A methionine on a beta strand, with hydrophobic neighbours around it, marks this binding site on ribosome maturation factor RimM from Helcococcus. A 68-residue minibinder meets the site with its first and third helices. Every structure and outcome here is a computational estimate, not a measurement.

Target sequence: MQIMNKIKVGKIINTHGIKGELKISKTGVESFDRDIPYYIGNDNIEYSIEKVRKRKDNVMITLKGFNNINKVLKFKDKDIFINEGDMIGLDDDEYYINELIDMEVYNQDNHKIGVIKDVLKYDVNDIYIVKSKDHEIMIPAVKEFILSVDLDNRKIVVKLIEGM

Starting binder: MSRERFYLYFGQAAFVVSEYIYQKTGRPVSDGIMARARAYLEEVQPSSLKEMFDEMLPFVEDEIEKEQ

Here is the predicted structure of the unmutated complex.
Amino acid sequence: MQIMNKIKVGKIINTHGIKGELKISKTGVESFDRDIPYYIGNDNIEYSIEKVRKRKDNVMITLKGFNNINKVLKFKDKDIFINEGDMIGLDDDEYYINELIDMEVYNQDNHKIGVIKDVLKYDVNDIYIVKSKDHEIMIPAVKEFILSVDLDNRKIVVKLIEGM
Amino acid sequence: MSRERFYLYFGQAAFVVSEYIYQKTGRPVSDGIMARARAYLEEVQPSSLKEMFDEMLPFVEDEIEKEQ
Repeated sequence: MQIMNKIKVGKIINTHGIKGELKISKTGVESFDRDIPYYIGNDNIEYSIEKVRKRKDNVMITLKGFNNINKVLKFKDKDIFINEGDMIGLDDDEYYINELIDMEVYNQDNHKIGVIKDVLKYDVNDIYIVKSKDHEIMIPAVKEFILSVDLDNRKIVVKLIEGM
Repeated sequence: MSRERFYLYFGQAAFVVSEYIYQKTGRPVSDGIMARARAYLEEVQPSSLKEMFDEMLPFVEDEIEKEQ
């Protein structure tokens, strides 16, 4: 049994009313009106969205089976996710690249070296451009040099080559 | 850009191009090709790391094809 990767699509910032509505601060392009499994926090329980109301800067949802405030208070401040395979695919590579912009970059000694400024798409591998104080650093996006990517904490750890 | 920054960015781009070519072909880029790439880029005078890479990669690919 393979564990599928989960992609954060928002954060539950508060409850609303007494009938179990949840206010979500969106991350990215997820619409919250699809018949797919959603996940909240780390519990691996599949949740289904019953209704969605869209607002300018956020959305309001209800979950099937969670129809009063007492059932949903536990979800406050939790992140909400979908399976990676359920991402809305205008272009999955383009969406992933957009999520990388402005992530903090650290070296293998855990020293902050800058933030992702740009991602160059090439056939063989992508290349990250990292903006440091007064210059840029170019890092190949391959396993030897990209040690970890943490989309939740927005942190990338890289291996730097001396003199480059 | 300054002479100091040119060499810094050239070194970074040369490394990344070499890794790209190795991933693509399984072969390193020769020192001769990189020396010619440096001379070419000194003439072009790119203004950013991105421009350095964008000019270097096709030049190196062309030089590799000439050696084959």

Each round mutates the working design, the best binder so far, and is judged against it.

## Round 1: Two tryptophans and a serine

Problem: Binder Glu19 touches target Phe145, while binder Leu49 and Phe53 both meet target Met138. Characterise the effect of p.Glu19Trp/p.Leu49Trp/p.Phe53Ser.

Solution: Predicted binding suffers, and the starting design stays. No reliable pose emerges, and the three mutations cannot be judged separately.

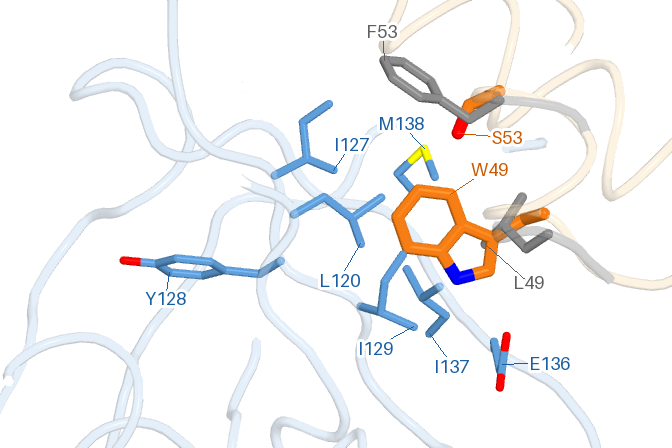
Overlay of p.Leu49Trp/p.Phe53Ser on the earlier pose, with old side chains gray, new ones orange, and target residues including Ile127 and Met138 blue. Throughout, dashed lines are the polar contacts of just the one model drawn; some don't hold up in repeat predictions, and the text doesn't count them.

## Round 2: Along helix 1

Problem: Binder Arg5 and Gln12 hydrogen-bond to the target backbone, and binder Phe15 rests against target Phe145, Ile161 and Met164. Could p.Arg5Tyr/p.Gln12Met/p.Phe15Ala cost some grip?

Solution: Yes, the modelled grip loosens, so the trio is dropped. Its placement is too uncertain to show why.

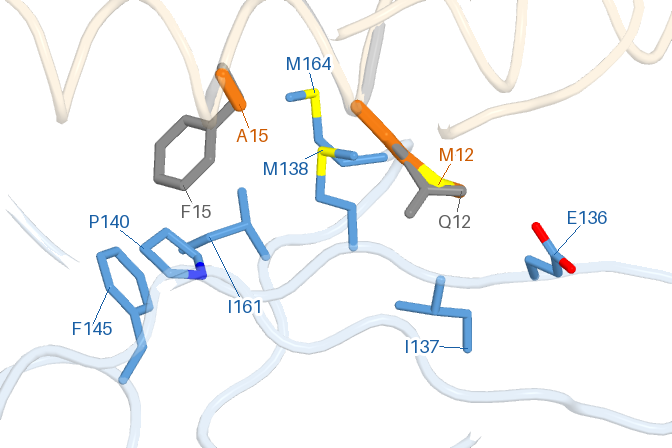
Overlay of p.Gln12Met/p.Phe15Ala near target Ile137 and Phe145.

## Round 3: Isoleucine at 15

Problem: True or false: p.Phe15Ile, replacing the ring beside target Phe145, Ile161 and Met164, would favour binding.

Solution: False; predicted binding is about the same, and binder Phe15 stays. Isoleucine contacts target Gly163 and Met164, perhaps enough to compensate.

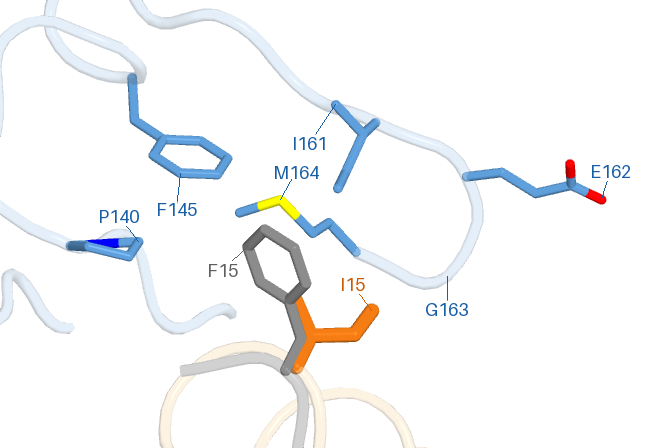
p.Phe15Ile beside target Phe145, Gly163 and Met164.

## Round 4: Isoleucine at 19

Problem: Binder Glu19, on helix 1, touches target Phe145 close to target Glu144. Were the binder to carry p.Glu19Ile, how would it fare?

Solution: Better, by prediction, and the mutation is kept. Isoleucine still meets target Phe145, and binder Gln23 gains a hydrogen bond to target Asn125. Removing repulsion between two negative charges probably helps.

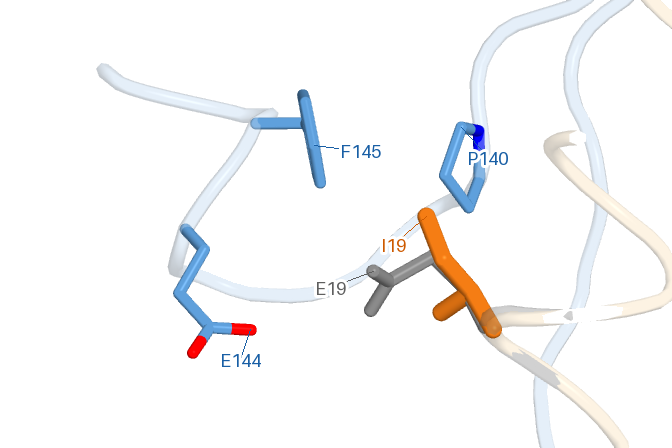
p.Glu19Ile with target Pro140, Glu144 and Phe145.

## Round 5: Methionine at 12

Problem: Binder Gln12 hydrogen-bonds to the backbone of target Glu136 and Met138. Is complex formation favoured or disfavoured by p.Gln12Met?

Solution: Neither, in the model, so glutamine remains. Methionine lies against target Glu136 and Ile137, while binder Gln23 loses its bond to target Asn125. Packing may offset the missing hydrogen bonds.

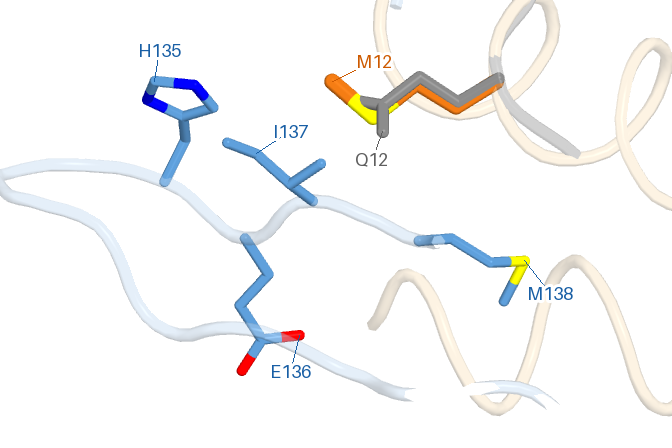
p.Gln12Met near target Glu136 and Ile137, with the old binder laid onto the new pose.

## Round 6: A longer acid

Problem: Binder Asp54, on helix 3, hydrogen-bonds to target Tyr122. Comment on whether p.Asp54Glu favours or disfavours binding.

Solution: It favours predicted binding and joins the working design. Glutamate only grazes target Leu120 and Tyr122, but binder Lys50 gains a salt bridge to target Asp118, so the benefit may be indirect.

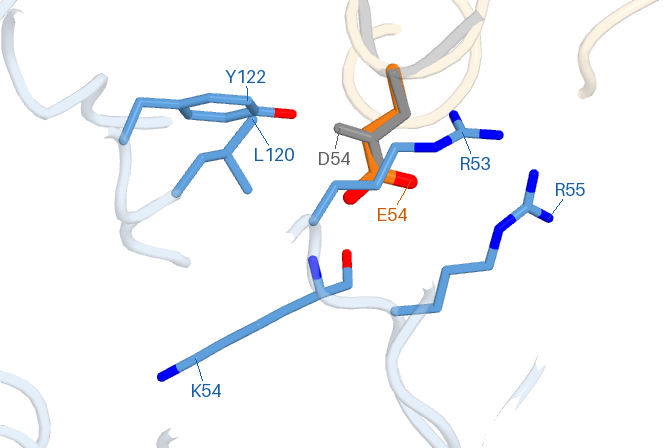
p.Asp54Glu beside target Leu120 and Tyr122.

## Round 7: Leucine at 15

Problem: Binder Phe15 still contacts target Phe145, Ile161 and Met164. Characterise the effect of p.Phe15Leu.

Solution: Computed binding is essentially unaltered, and phenylalanine stays. Leucine reaches target Ile161 and Met164, suggesting that a sizeable aliphatic group can stand in for the ring.

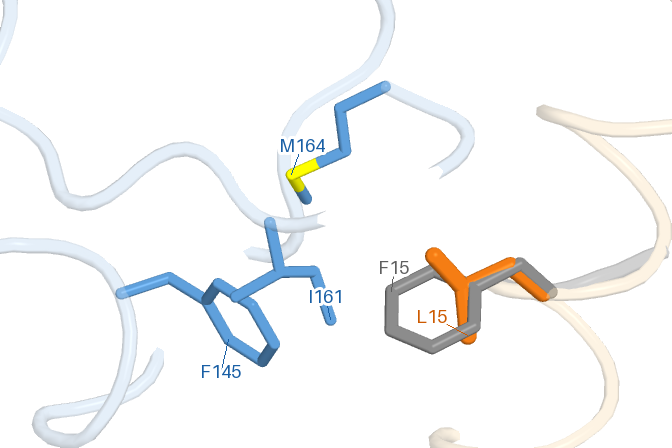
p.Phe15Leu among target Phe145, Ile161 and Met164.

## Round 8: Three rings

Problem: Binder Gln23 touches target Val124, binder Lys50 pairs with target Asp118, and binder Glu54 skims target Tyr122. Could p.Gln23Tyr/p.Lys50His/p.Glu54Tyr weaken the grip?

Solution: Yes, the predicted grip loosens sharply, and the set is discarded. Binder Tyr23 meets target Val142, the histidine meets target Arg55, Lys56 and Leu120, and binder Tyr54 makes little contact. The salt bridge disappears, as does binder Ile19's packing against target Phe145. Either loss could contribute.

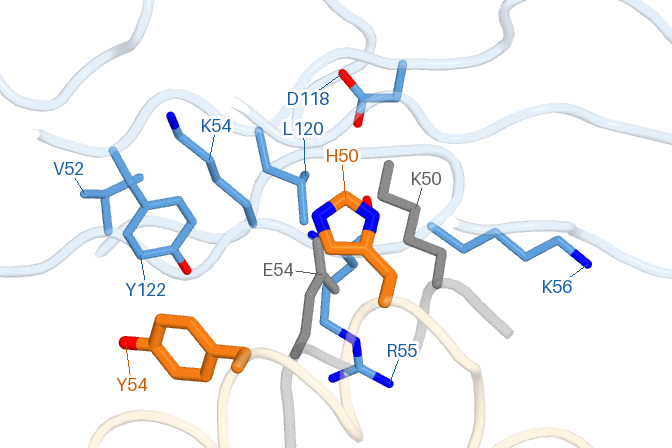
p.Lys50His/p.Glu54Tyr near target Arg55, Lys56, Asp118 and Tyr122.

## Round 9: Positions 12, 16 and 62

Problem: Binder Gln12 bonds to the target backbone, and binder Val16 touches target Ile127, Met138 and Pro140. Binder Asp62, on helix 3, has no lasting contact. True or false: p.Gln12Arg/p.Val16Ala/p.Asp62Glu would favour binding.

Solution: True, by a large predicted margin, and all three carry forward. Arginine hydrogen-bonds to target His135 and the backbone of target Glu136 and Met164, and lies against target Ile137 and Met164. Alanine retains target Met138, while binder Phe15 adds target Pro140 and Gly163. A longer hydrogen-bond donor with a smaller neighbour may seat helix 1 better, though no mutation is tested alone.

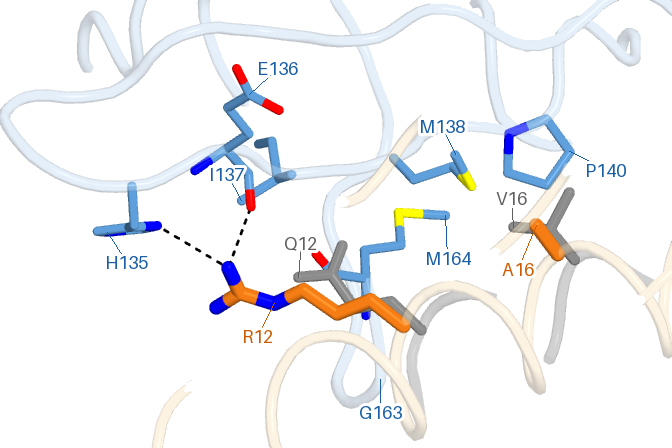
p.Gln12Arg/p.Val16Ala with target His135, Glu136, Met138 and Met164.

## Round 10: Histidine at 49

Problem: Binder Leu49, on helix 3, lies across target Glu136, Ile137 and Met138. How would a binder carrying p.Leu49His fare?

Solution: Far worse than the working design, by prediction, so leucine stays. There is no dependable pose, but a polar ring plausibly suits this largely hydrophobic stretch poorly.

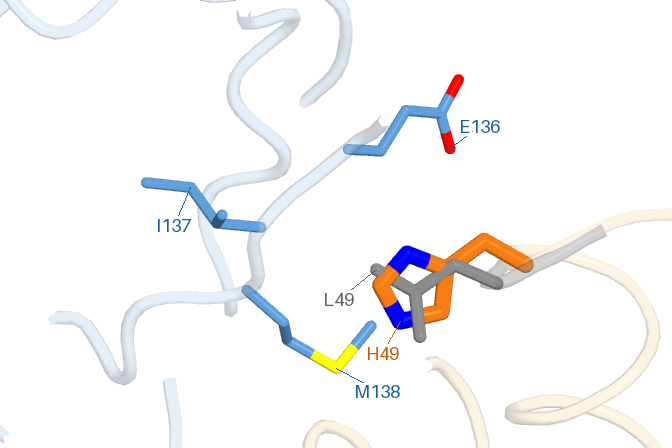
Overlay of p.Leu49His beside target Glu136, Ile137 and Met138.

## Round 11: Along helix 3

Problem: Binder Phe53 and Leu57 press against target Tyr122, which binder Glu54 brushes. Is complex formation favoured or disfavoured by p.Phe53Ile/p.Glu54His/p.Leu57Asp?

Solution: Strongly disfavoured in the model, and nothing is kept. The new contacts are uncertain, though reduced hydrophobic cover for target Tyr122 is a possible cause.

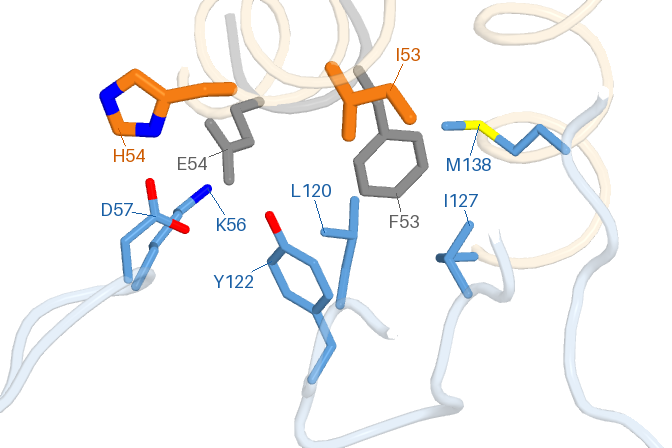
Overlay of p.Phe53Ile/p.Glu54His near target Leu120, Tyr122 and Ile127.

## Round 12: Positions 9, 12 and 19

Problem: Binder Tyr9 and Arg12 bond to the backbone of target Glu136, and binder Ile19 meets target Pro140 and Phe145. Comment on whether p.Tyr9Gly/p.Arg12Ile/p.Ile19Val favours binding.

Solution: It heavily disfavours predicted binding and is set aside, with no trustworthy pose. The new side chains cannot hydrogen-bond, and glycine may also destabilise helix 1.

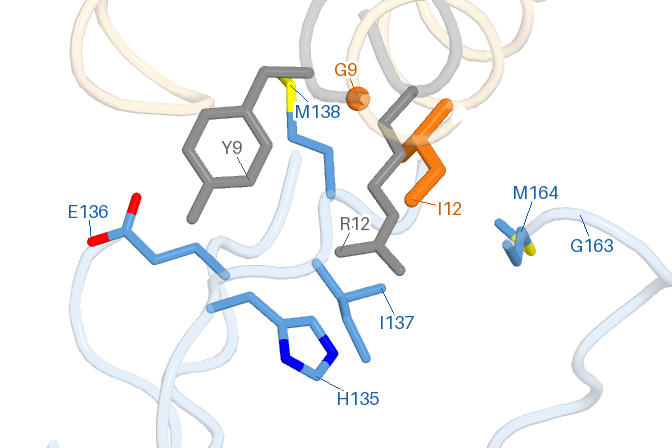
p.Tyr9Gly/p.Arg12Ile with target His135, Glu136 and Met164.

## Round 13: Alanine at 15

Problem: Binder Phe15 now touches target Pro140, Phe145, Ile161, Gly163 and Met164. Characterise the effect of p.Phe15Ala.

Solution: Predicted binding suffers badly, no clear pose emerges, and phenylalanine remains. Since isoleucine and leucine are tolerated in earlier designs, alanine is probably too small for this hydrophobic patch.

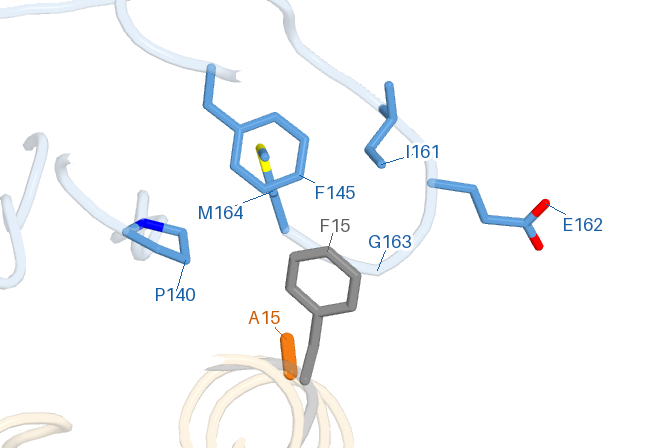
Overlay of p.Phe15Ala among target Pro140, Phe145 and Ile161.

## Round 14: Positions 12, 45 and 58

Problem: Binder Arg12 bonds to target His135, Glu136 and Met164. The binder's loop residue Gln45 and helical Pro58 lack persistent target contacts. Could p.Arg12Gln/p.Gln45Lys/p.Pro58Asp cost some grip?

Solution: Yes, the computed grip loosens greatly, and the working design stands. Losing arginine's bonds might matter, but with three mutations and no reliable pose, the cause is unresolved.

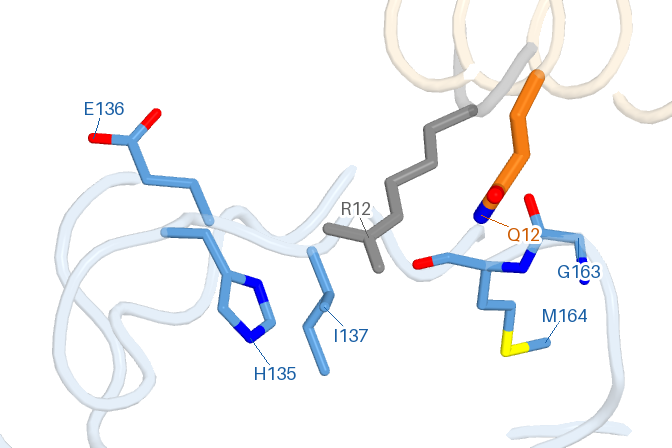
Overlay of p.Arg12Gln near target His135, Glu136 and Met164.

## Round 15: Positions 9, 15 and 23

Problem: Binder Tyr9 bonds to the backbone of target Glu136, binder Phe15 covers the patch around target Phe145, and binder Gln23 touches target Val142. True or false: p.Tyr9Lys/p.Phe15Met/p.Gln23Tyr would favour binding.

Solution: False; expected binding is much weaker, and the set is dropped. Binder Tyr23 gains a hydrogen bond to target Glu144, but the lysine finds no steady partner and the methionine misses target Pro140 and Phe145. Binder Arg5 and Arg12 also lose their bonds to target Asp134 and His135, respectively. These losses apparently outweigh the gain.

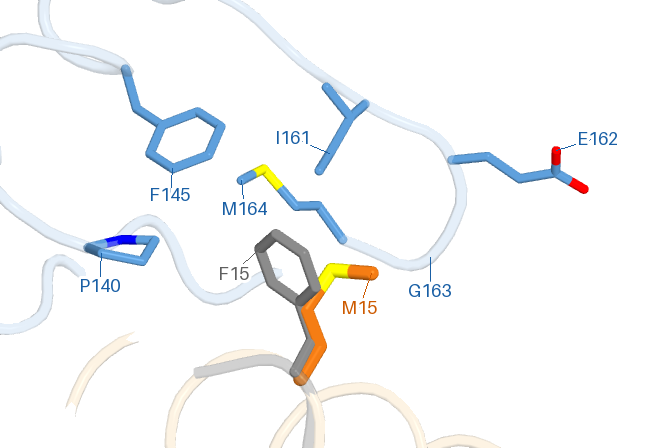
p.Phe15Met with target Pro140, Phe145, Ile161 and Met164.

## Round 16: Asparagine at 53

Problem: Binder Phe53 nestles among target Leu120, Tyr122, Ile127 and Met138. Were the binder to carry p.Phe53Asn, how would it fare?

Solution: It is predicted to fare far worse, so phenylalanine stays. The variant cannot be placed with confidence, but a small polar amide is probably a poor substitute for a ring on this greasy surface.

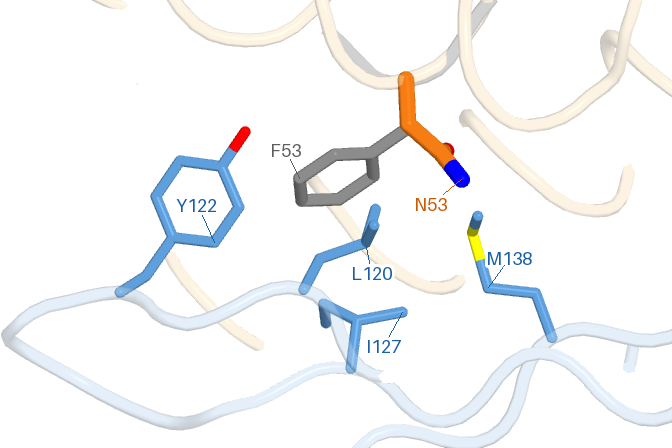
Overlay of p.Phe53Asn among target Leu120, Tyr122, Ile127 and Met138.

## Round 17: Aspartate at 58

Problem: Binder Pro58, on helix 3, makes no sustained contact with the target. Is complex formation favoured or disfavoured by p.Pro58Asp?

Solution: Strongly disfavoured by prediction, with no settled pose, and proline is retained. Contacts do not explain this, though the helix's shape or charge might. This mutation alone could account for round 14, so that result cannot be pinned on losing binder Arg12.

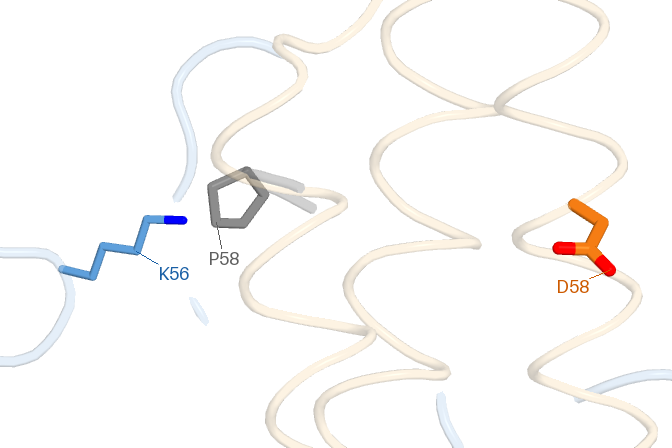
Overlay of p.Pro58Asp with target Lys56.

## What RimM wants from a binder

The best design overall comes from round 9 and carries p.Gln12Arg/p.Val16Ala/p.Glu19Ile/p.Asp54Glu/p.Asp62Glu. Its predicted binding is far better than the starting design's, and its interface is modelled with confidence.

Final binder: MSRERFYLYFGRAAFAVSIYIYQKTGRPVSDGIMARARAYLEEVQPSSLKEMFEEMLPFVEEEIEKEQ

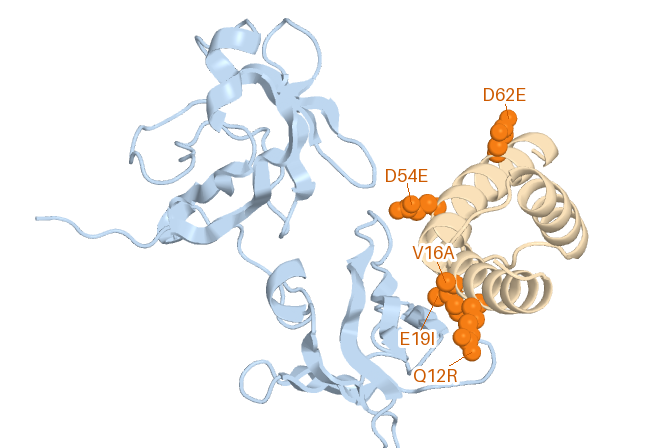
The final complex, with the target pale blue, the binder pale orange and side chains that differ from the start as orange spheres.

On the binder's first helix, the predictions favour a bulky hydrophobic residue at 15 and a nonpolar one at 19, both facing target Phe145. Binder Arg5, Tyr9 and Arg12 supply hydrogen bonds to the target backbone. Arginine at 12 is favoured as part of a set with alanine at 16 and glutamate at 62.

On the third helix, the predictions favour hydrophobic binder Leu49 and Phe53 over the strands around target Met138, with binder Leu57 against target Tyr122. They also prefer glutamate to aspartate at binder position 54, alongside a salt bridge from binder Lys50 to target Asp118.

The same predictions argue against giving the binder an acid at 19, a tiny side chain at 15, polar residues at 49 or 53, or aspartate in place of Pro58, even though that proline has no steady partner on the target.